# Reading a Two-Helix Binder Against a Response Regulator

The target is a response regulator from the Cyanobacteriota/Melainabacteria group, possibly one domain of a longer protein. Such proteins typically relay signals through phosphorylation of a conserved aspartate.

Target sequence: MTTMEIRKVMLVDDDPDILKIGRLSLTGVAHWEVFTASSGNEAIQVAAREAPDVILLDSSMPDMDGVTVLQQLRQAPALANTPIFLTTTRVSEGEDEYYRSKGATGIMAKPFNPFTLPGEIESRLA

The site joins a helical stretch, Asp17 to Val29, to loops that include Asp14, Asp15, Pro62 and the run from Lys110 to Phe115. It offers a greasy patch (Ile21, Leu24, Pro114, Phe115) beside an acidic corner (Asp14, Asp15, Asp17).

The binder is a 65-residue minibinder that meets this site with two helices.

Starting sequence: SEMEELEAYRGLIQAAFLNKQNRLQAIRDEDSEDAKKAKERLMKAQEQLMQMYQNVEKAIEEASQ

The predicted pose of the binder on its target:
Amino acid sequence: MTTMEIRKVMLVDDDPDILKIGRLSLTGVAHWEVFTASSGNEAIQVAAREAPDVILLDSSMPDMDGVTVLQQLRQAPALANTPIFLTTTRVSEGEDEYYRSKGATGIMAKPFNPFTLPGEIESRLA
Amino acid sequence: SEMEELEAYRGLIQAAFLNKQNRLQAIRDEDSEDAKKAKERLMKAQEQLMQMYQNVEKAIEEASQ
């Protein structure tokens, strides 16, 4: 039985400061290759091109809500089984169940902790 | 080094907080619905950055022991 190997992580958030902080965390602590997108449309294009191993997707962005982005990502065959976590300010069983019913792997709290973010990803995929 | 990375996180968070403070100041007298929404998003982002800052400060304190 093979555990998943993480090499390429995609971070989607409309806030450029969050993208900078997250990139530093994911490259600096975990040494993963990080791809970023600042909009729903960009996320769809980048994910199709790079086929990341894990996607962290902001649940609420101005151009496109997270569920719409999630559903479009799942239409790509290469991403059908890719872990996609919705980052949300609200973490509850009801919220987790809702996003999972839409095709998400799960949810993660926003704001993330830059020191522990890679470990939180790994633990959810263990 | 781990300490250098933690200090880089702190610096990025501080800069992000100040950038959003400057943006709030720039629209402080605007009262349109769009302006109210922008202010809410900026203030919410500052709350999130402060929580993130506190986590990094704790990690720096623990790493220096």

At the start, the binder's Leu6, Tyr9 and Leu12 on helix 1 and Met52 on helix 2 cover the greasy patch, while its Lys20 pairs with the target's Asp15 and Asp17. Every structure and every binding outcome below is a prediction from a modelled interface, not a measurement.

## Glu5Leu + Ala16Gly + Gln14Ile + Asn55Gln

Problem: Three substitutions fall on helix 1 and Asn55Gln on helix 2. Should this mutant be prioritized for making?

Solution: Yes, prioritize it; predicted binding rises strongly. Glu5 only grazes the target's Gly28 and Val29, whereas Leu5 packs against Leu24, plausibly because a nonpolar side chain suits that surface better. Gln55 gains firm contact with the target's Asn113, and the binder's Tyr9 now hydrogen-bonds to the backbone of Pro114. Gly16 touches Asp17 less than alanine did, and residue 14 stays clear of the target. The four changes are not separated, and all enter the parent sequence.

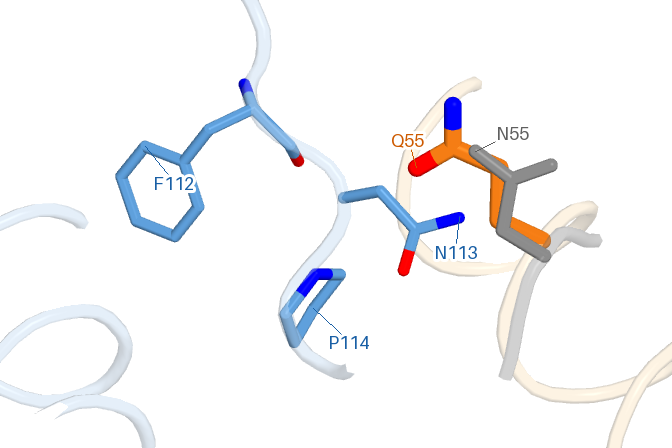
Asn55Gln, with the old side chain gray, the new one orange and the target's Phe112, Asn113 and Pro114 blue. Dashes in these pictures mark polar contacts in a single prediction; a bond that most other predictions lack is treated as absent in the text.

## Leu5Met + Leu12Lys + Leu49Val + Ala59Met

Problem: Two substitutions lie on each helix. True or false: they change binding very little?

Solution: False; predicted binding deteriorates sharply, and the parent sequence stays. Leu12 packs on the target's Lys20, Ile21 and Leu24, and Ala59 on Phe115; the mutant has no reliable placement in which to look for replacements. Lys12 would bring a positive charge towards the target's own Lys20, a likely handicap, though its three companions may share the blame.

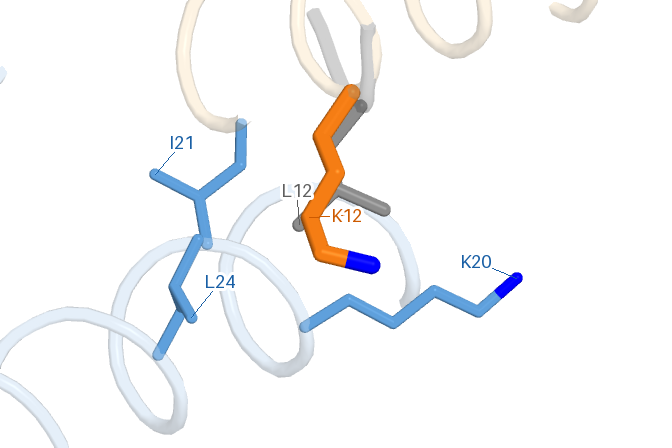
Leu12Lys beside the target's Lys20, Ile21 and Leu24.

## Tyr9Pro + Gly16Arg + Lys20Arg + Met52Ile

Problem: Helix 1 takes three substitutions and helix 2 one. How would you characterise their effect?

Solution: Unfavourable: predicted binding suffers badly, and the parent sequence is kept. Tyr9 and Met52 both cover the target's Ile21 and Pro114, and Lys20 pairs with Asp15 and Asp17. No dependable docked arrangement survives. Proline is a poor fit within a helix, so Pro9 is a reasonable suspect, but the mutant cannot isolate it.

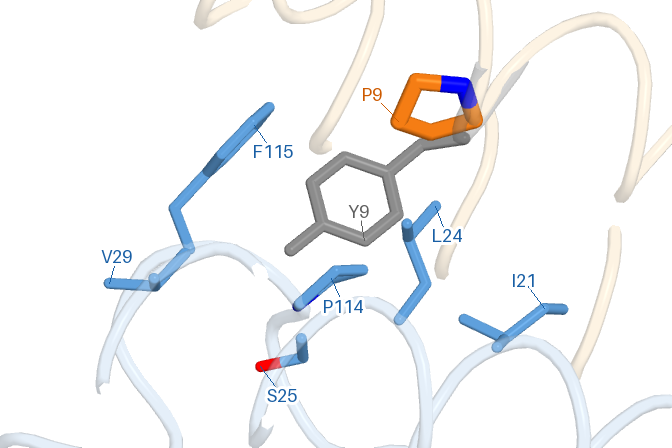
Tyr9Pro, laid onto the earlier design's pose, near the target's Ile21, Leu24, Ser25, Val29, Pro114 and Phe115.

## Tyr9Leu + Arg23Ile + Lys36Arg + Gln48Asp

Problem: Position 9 now receives leucine, with one more change on helix 1 and two on helix 2. Is this mutant a priority?

Solution: No, deprioritize it; predicted binding falls steeply and the parent sequence stands. Tyr9 contacts the target's Leu24 and Phe115, among others, and Gln48 packs on Lys110. Arg23 and Lys36 have no steady target contact. With the mutant's placement uncertain, the contacts cannot say which substitution does the harm.

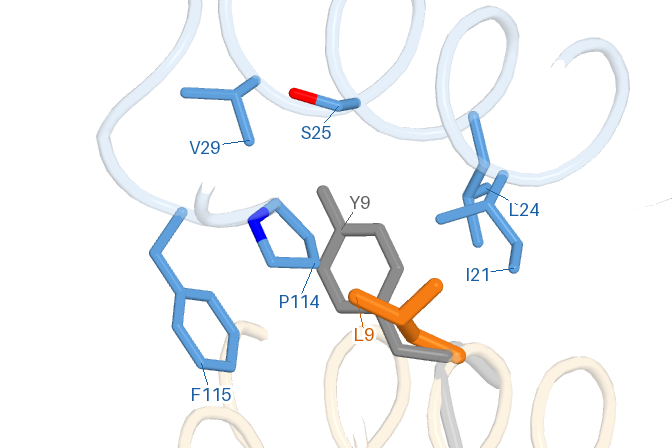
Tyr9Leu, laid onto the earlier design's pose, with the target's Ile21, Leu24, Ser25, Val29, Pro114 and Phe115.

## Ala8Leu + Lys20Tyr + Arg41Leu + Met52Lys

Problem: Two binder residues lose positive charge and one gains it. True or false: binding barely changes?

Solution: False; predicted binding deteriorates greatly, so the parent sequence remains. Lys20 pairs with the target's Asp15 and Asp17, and Arg41 with Asp14; neither tyrosine nor leucine can replace those charges. Met52 sits among Ile21, Pro111, Phe112 and Pro114, where lysine looks out of place. The model finds no trustworthy pose, and the contributions stay entangled.

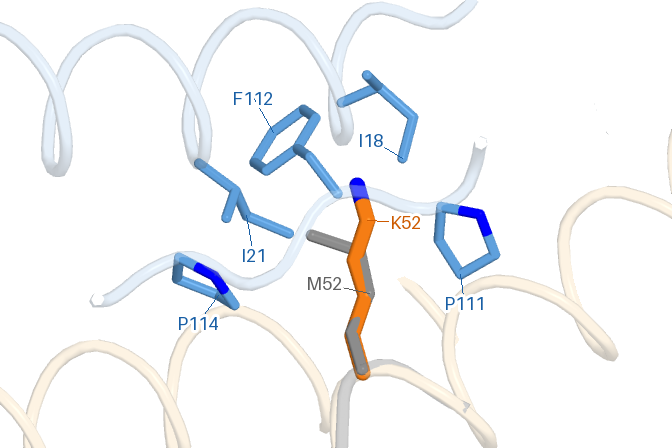
Met52Lys, laid onto the earlier design's pose, facing the target's Ile18, Ile21, Pro111, Phe112 and Pro114.

## Tyr9Met + Lys20His + Met52Ser + Val56Ile

Problem: Each helix takes two substitutions, all at residues facing the target. What is their effect on binding?

Solution: Unfavourable: predicted binding suffers severely, and the parent sequence is unchanged. The binder moves to a different pose, where none of the four new side chains holds the target. The old contacts of Tyr9, Lys20 and Met52, and that of Val56 with Phe115, all vanish. Small, polar Ser52 probably serves the greasy patch poorly, but the group hides its share.

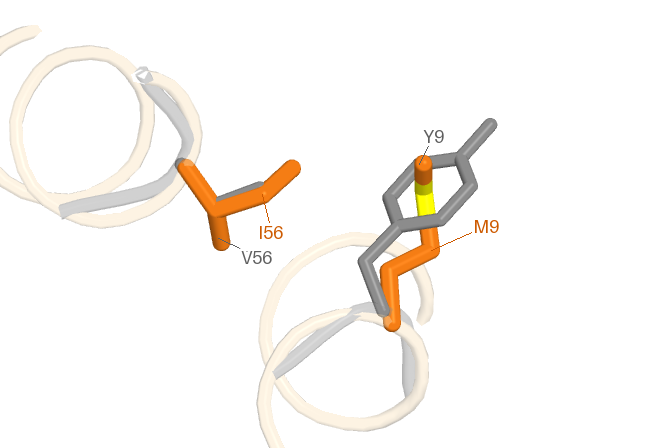
Tyr9Met and Val56Ile, with the old binder laid onto the new pose and no target residue near enough to draw.

## Asp29Gly + Arg41Met + Met52Glu + Gln55Glu

Problem: One substitution is in the loop between the helices and three are on helix 2. Should this mutant be made first?

Solution: No, deprioritize it; predicted binding drops heavily and the parent sequence holds. Asp29 has no steady contact to lose, but Arg41 gives up its charge pairing with the target's Asp14. Glu52 would set a negative charge against Pro111 and Phe112, probably a bad exchange for methionine. Again, no pose is reliable enough to assign individual effects.

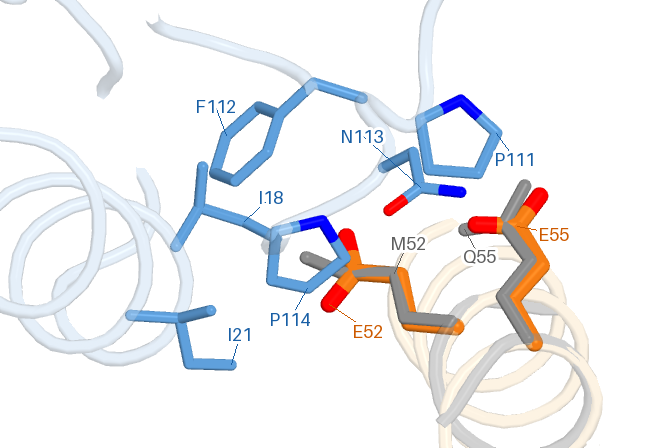
Met52Glu and Gln55Glu, laid onto the earlier design's pose, by the target's Ile18, Ile21, Pro111, Phe112, Asn113 and Pro114.

## Ala8Glu + Ala15Glu + Lys44Ser + Val56Ile

Problem: Helix 1 gains two acids, while helix 2 takes Lys44Ser and Val56Ile. True or false: the effect is very small?

Solution: False; predicted binding improves plainly. Glu8 packs on the target's Leu24, which Ala8 only brushed. The larger Ile56 reaches Pro114 as well as Phe115, a likely benefit of size. Elsewhere, Asn19 hydrogen-bonds to Asp17 and Arg41 pairs with Asp58, though Arg41 also nears the like-charged Lys110. Residues 15 and 44 lack steady contact. All four substitutions join the parent sequence, their separate effects unknown.

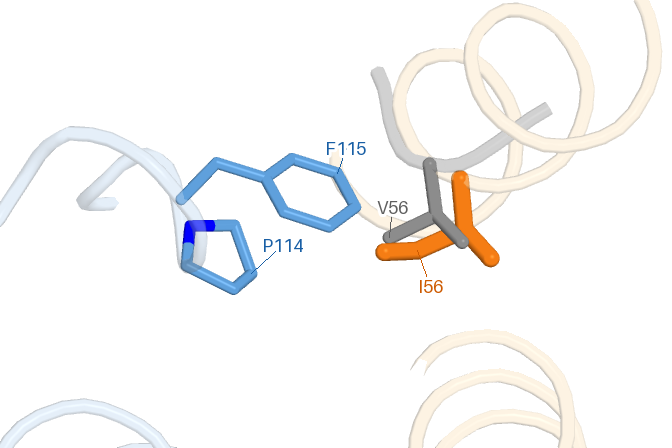
Val56Ile beside the target's Pro114 and Phe115.

## Gln48Asp

Problem: This helix 2 substitution now stands alone. How does it affect binding?

Solution: Neutral: predicted binding is essentially unaltered, and the parent sequence keeps Gln48. Either side chain packs on the target's Pro111. Around it, Glu15 gains a salt bridge with the target's Lys20, while Ala45 and Leu49 lose contacts with Asp15 and Ile18. These exchanges may roughly cancel.

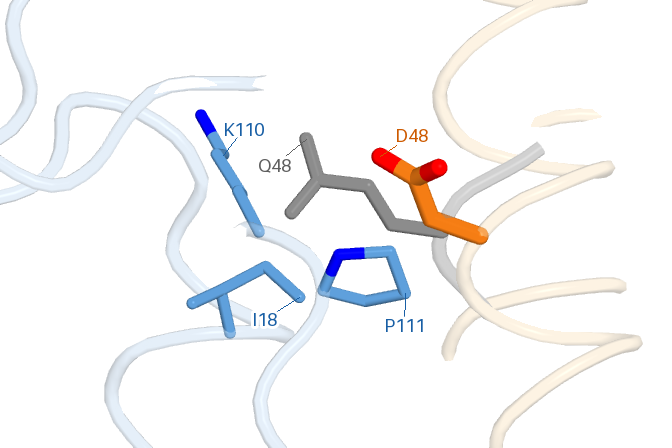
Gln48Asp near the target's Ile18, Lys110 and Pro111.

## Glu8Asp + Leu12Arg + Asn19Ile + Gln48Asn

Problem: Three helix 1 substitutions accompany Gln48Asn on helix 2. Does this mutant deserve priority?

Solution: No, deprioritize it; predicted binding falls drastically and the parent sequence persists. Leu12 packs on the target's Ile21 and Leu24, Glu8 also meets Leu24, and Asn19 hydrogen-bonds to Asp17. Arg12 replaces a greasy side chain with a charged one, a plausible weakness, but the mutant yields no credible pose and no separate verdicts.

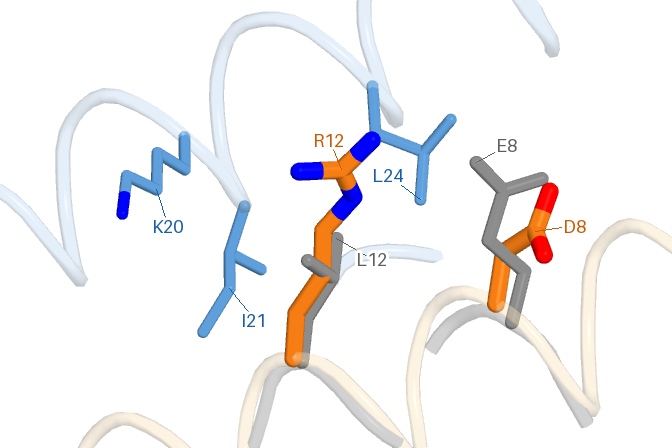
Leu12Arg and Glu8Asp around the target's Lys20, Ile21 and Leu24.

## Asn19Thr + Arg41Leu + Gln48Phe + Gln51Leu

Problem: One helix 1 change joins three on helix 2. True or false: binding hardly moves?

Solution: False; predicted binding deteriorates markedly, leaving the parent sequence in place. Phe48 adds contacts with the target's Thr89 and Lys110, and Leu51 still packs on Pro111. Against that, Leu41 loses arginine's salt bridges to Asp14 and Asp58 and its hydrogen bond to the Ser60 backbone, while Thr19 loses the bond to Asp17. Lost charge pairing probably outweighs added surface, though the group leaves room for doubt.

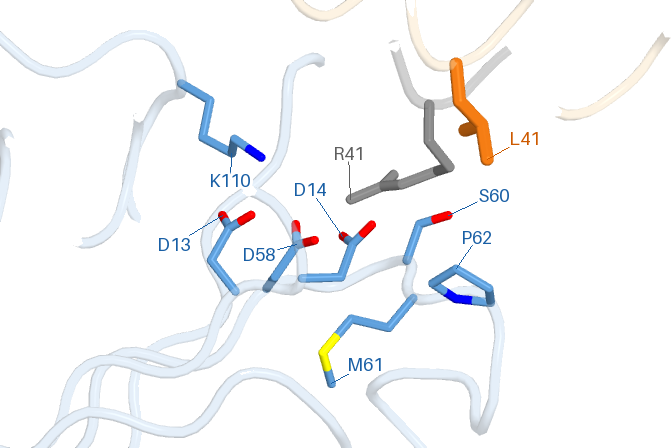
Arg41Leu among the target's Asp13, Asp14, Asp58, Ser60, Met61, Pro62 and Lys110.

## Tyr9Leu

Problem: Leucine returns to position 9 on helix 1, this time without companions. What does it do?

Solution: Favourable: predicted binding improves greatly, and Leu9 enters the parent sequence. Tyrosine's contacts with the target's Ile21 and Phe115 disappear, as do its hydrogen bonds to the Ser25 and Pro114 backbones. Leu9 keeps Leu24, Ser25 and Pro114, while Leu5 gains Gly28 and Val29 and Leu12 gains Lys20. The smaller side chain may let its neighbours settle better, but the contact changes alone do not account for so large a gain. The earlier failure with leucine here involved three companions and an older parent.

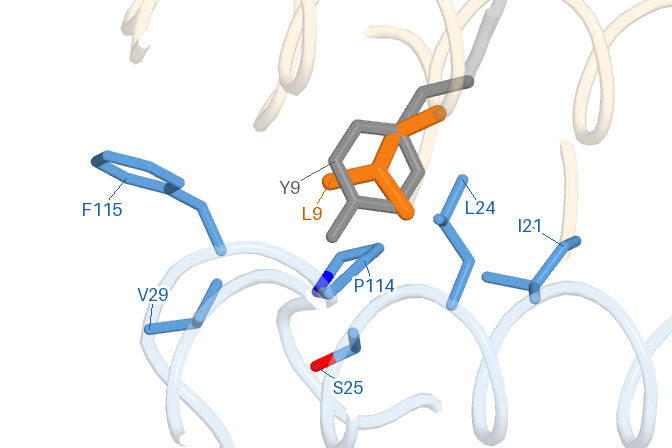
Tyr9Leu with the target's Ile21, Leu24, Ser25, Val29, Pro114 and Phe115.

## Gly16Ala

Problem: Alanine returns to position 16 on helix 1. Is there reason to prioritize it?

Solution: No particular reason; predicted binding is about unchanged, and the parent sequence retains Gly16. Ala16 packs on the target's Asp17, where glycine barely reaches, and Ala59 gains Phe115. In exchange, Asn19 loses packing on Asp17 and Met52 loses Ile18. The gains and losses appear to balance.

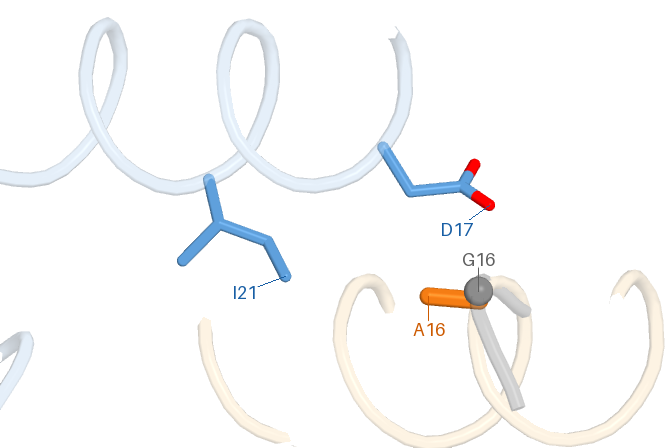
Gly16Ala near the target's Asp17 and Ile21.

## Ala45Gly

Problem: This helix 2 substitution removes a methyl group. True or false: it changes binding very little?

Solution: True, by prediction; the parent sequence stays with Ala45. Both residues make only slight contact with the target's Asp15, so little is at stake. Asn19 loses packing on Asp17, without a notable change in the outcome.

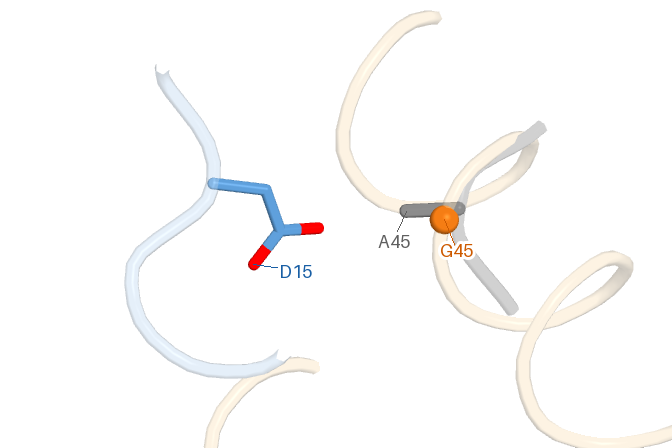
Ala45Gly beside the target's Asp15.

## Glu2Ala + Leu5Ile + Glu8Arg + Gln55Asn

Problem: Three substitutions sit on helix 1 and one on helix 2. Characterise their combined effect.

Solution: Neutral: predicted binding is nearly unaltered, and the parent sequence is retained. Ala2 has less hold on the target's Phe115, and Ile5 keeps Gly28 but loses Leu24 and Val29. Arg8 packs better on Leu24, while Asn55 still meets Asn113. Gains may offset losses, so no single position is proven indifferent.

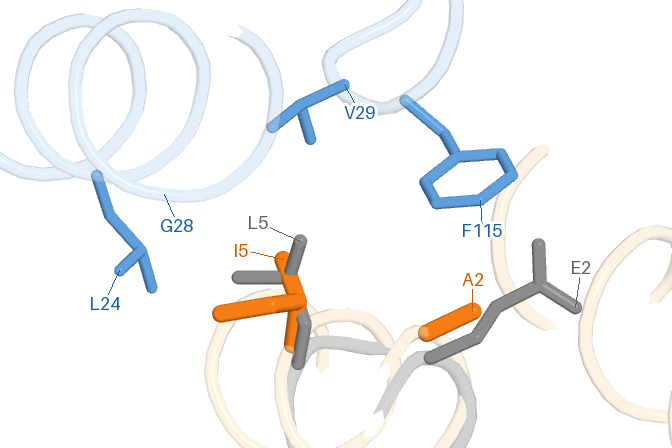
Leu5Ile and Glu2Ala with the target's Leu24, Gly28, Val29 and Phe115.

## Leu6Met

Problem: One nonpolar residue replaces another on helix 1. Should this mutant be prioritized?

Solution: No, deprioritize it; predicted binding falls clearly, and the parent sequence keeps Leu6. Both side chains pack on the target's Phe115. Leu9 and Ile56 also gain Phe115, but Glu2 loses it, Leu9 loses Ser25 and Met52 loses Ile18. The contacts do not fully explain the decline.

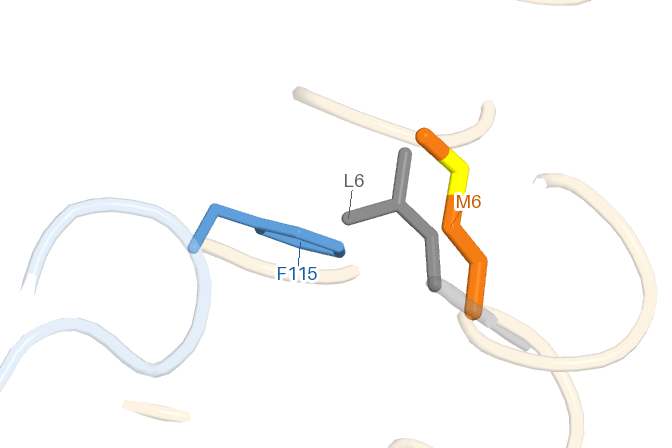
Leu6Met against the target's Phe115.

## Leu6Ile + Leu12Tyr + Arg41Leu + Ala45Val

Problem: Each helix receives two substitutions. True or false: binding stays nearly the same?

Solution: False; predicted binding deteriorates profoundly, and the parent sequence survives intact. None of the four new side chains holds the target steadily. Gone are Leu6's contact with Phe115, Leu12's with Ile21 and Leu24, and Arg41's salt bridge to Asp14. Loss of that charge is a likely contributor, not an isolated cause.

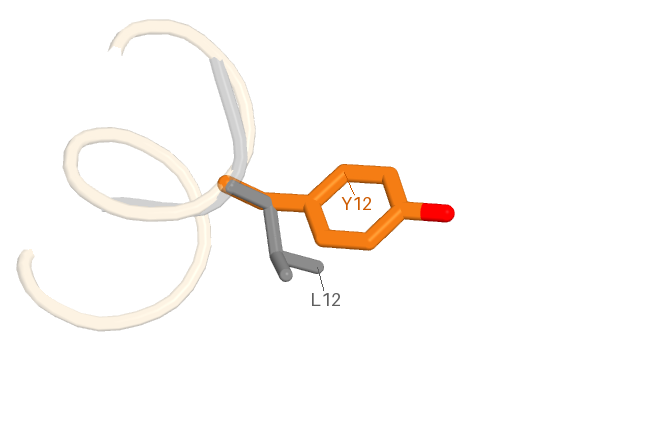
Leu12Tyr, with the old binder laid onto the new pose and no target residue close enough to draw.

## Leu9Phe + Ile13Pro + Met52Ile + Gln55Ser

Problem: Two substitutions alter each helix. What is their effect on binding?

Solution: Unfavourable: predicted binding suffers enormously, and the parent sequence remains. Yet Phe9 adds the target's Val29 and Phe115, and Pro13 still packs on Ile21. Ile52 loses Ile18 and Phe112, and Ser55 barely meets Asn113. Proline's poor fit within a helix may matter more than these contacts suggest, but it is not tested alone.

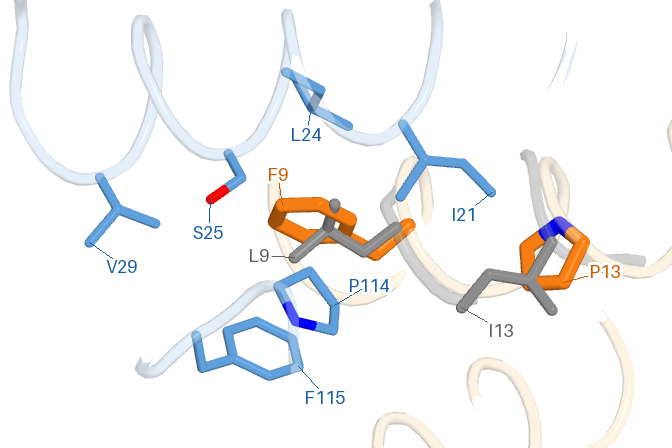
Leu9Phe and Ile13Pro near the target's Ile21, Leu24, Ser25, Val29, Pro114 and Phe115.

## Glu2Gln + Leu5Lys + Gly16Ser + Gln55Glu

Problem: Helix 1 changes at three positions, helix 2 at one. Is this mutant worth prioritizing?

Solution: No, deprioritize it; predicted binding falls clearly and the parent sequence is kept. Lys5 hydrogen-bonds to the target's Gly28 backbone but loses Leu24 and Val29. Gln2 and Glu55 keep their partners, and Ser16 packs on Asp17. Elsewhere, Glu15 loses its salt bridge with Lys20 and Asn19 its bond to Asp17. A charged residue at position 5 is a plausible liability, but not a proven one.

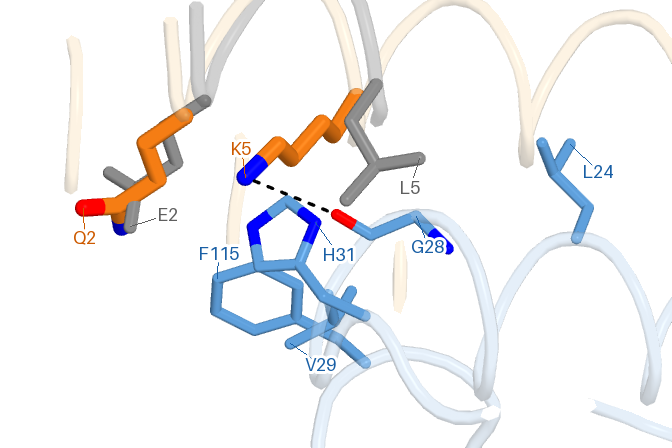
Leu5Lys and Glu2Gln by the target's Leu24, Gly28, Val29, His31 and Phe115.

## The Best Design and What the Target Wants

The overall best is the parent sequence completed by the single Tyr9Leu substitution, with a large predicted gain over the start.

Final sequence: SEMELLEELRGLIIEGFLNKQNRLQAIRDEDSEDAKKAKERLMSAQEQLMQMYQQIEKAIEEASQ

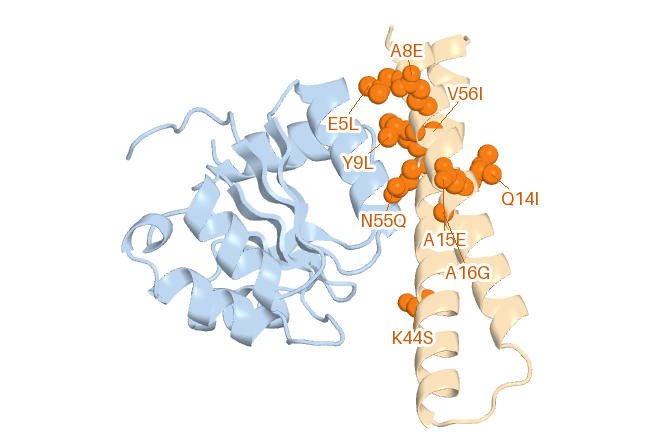
The whole complex, with the target pale blue, the binder pale orange and the side chains that differ from the start as orange spheres.

The predictions favor a nonpolar stripe on helix 1. Leu5, Leu6, Leu9, Leu12 and Ile13 cover the target's Ile21, Leu24, Val29 and Phe115. The clearest evidence is at position 9, where leucine beats tyrosine, and at position 6, where leucine beats methionine. Charge at position 5 or 12 appears only in losing groups, so avoiding it is sensible but unproven.

On helix 2, Met52 is the central nonpolar contact, touching Ile18, Ile21, Pro111, Phe112 and Pro114. Isoleucine, lysine, serine and glutamate there all occur in losing groups. Ile56 supports it at Pro114.

The acidic corner calls for positive charge: Lys20 faces Asp15 and Asp17, and Arg41 faces Asp14. Every mutant that removes either charge fares far worse, always with companions. Lys20Arg also fails in a group, so charge alone may not suffice.

Polar Gln48, Gln51 and Gln55 suit the edge near Lys110, Pro111 and Asn113. Tested alone, Gln48Asp, Gly16Ala and Ala45Gly change little, so these positions look tolerant. Proline within helix 1 is best avoided, since both mutants carrying it fail, though neither isolates it.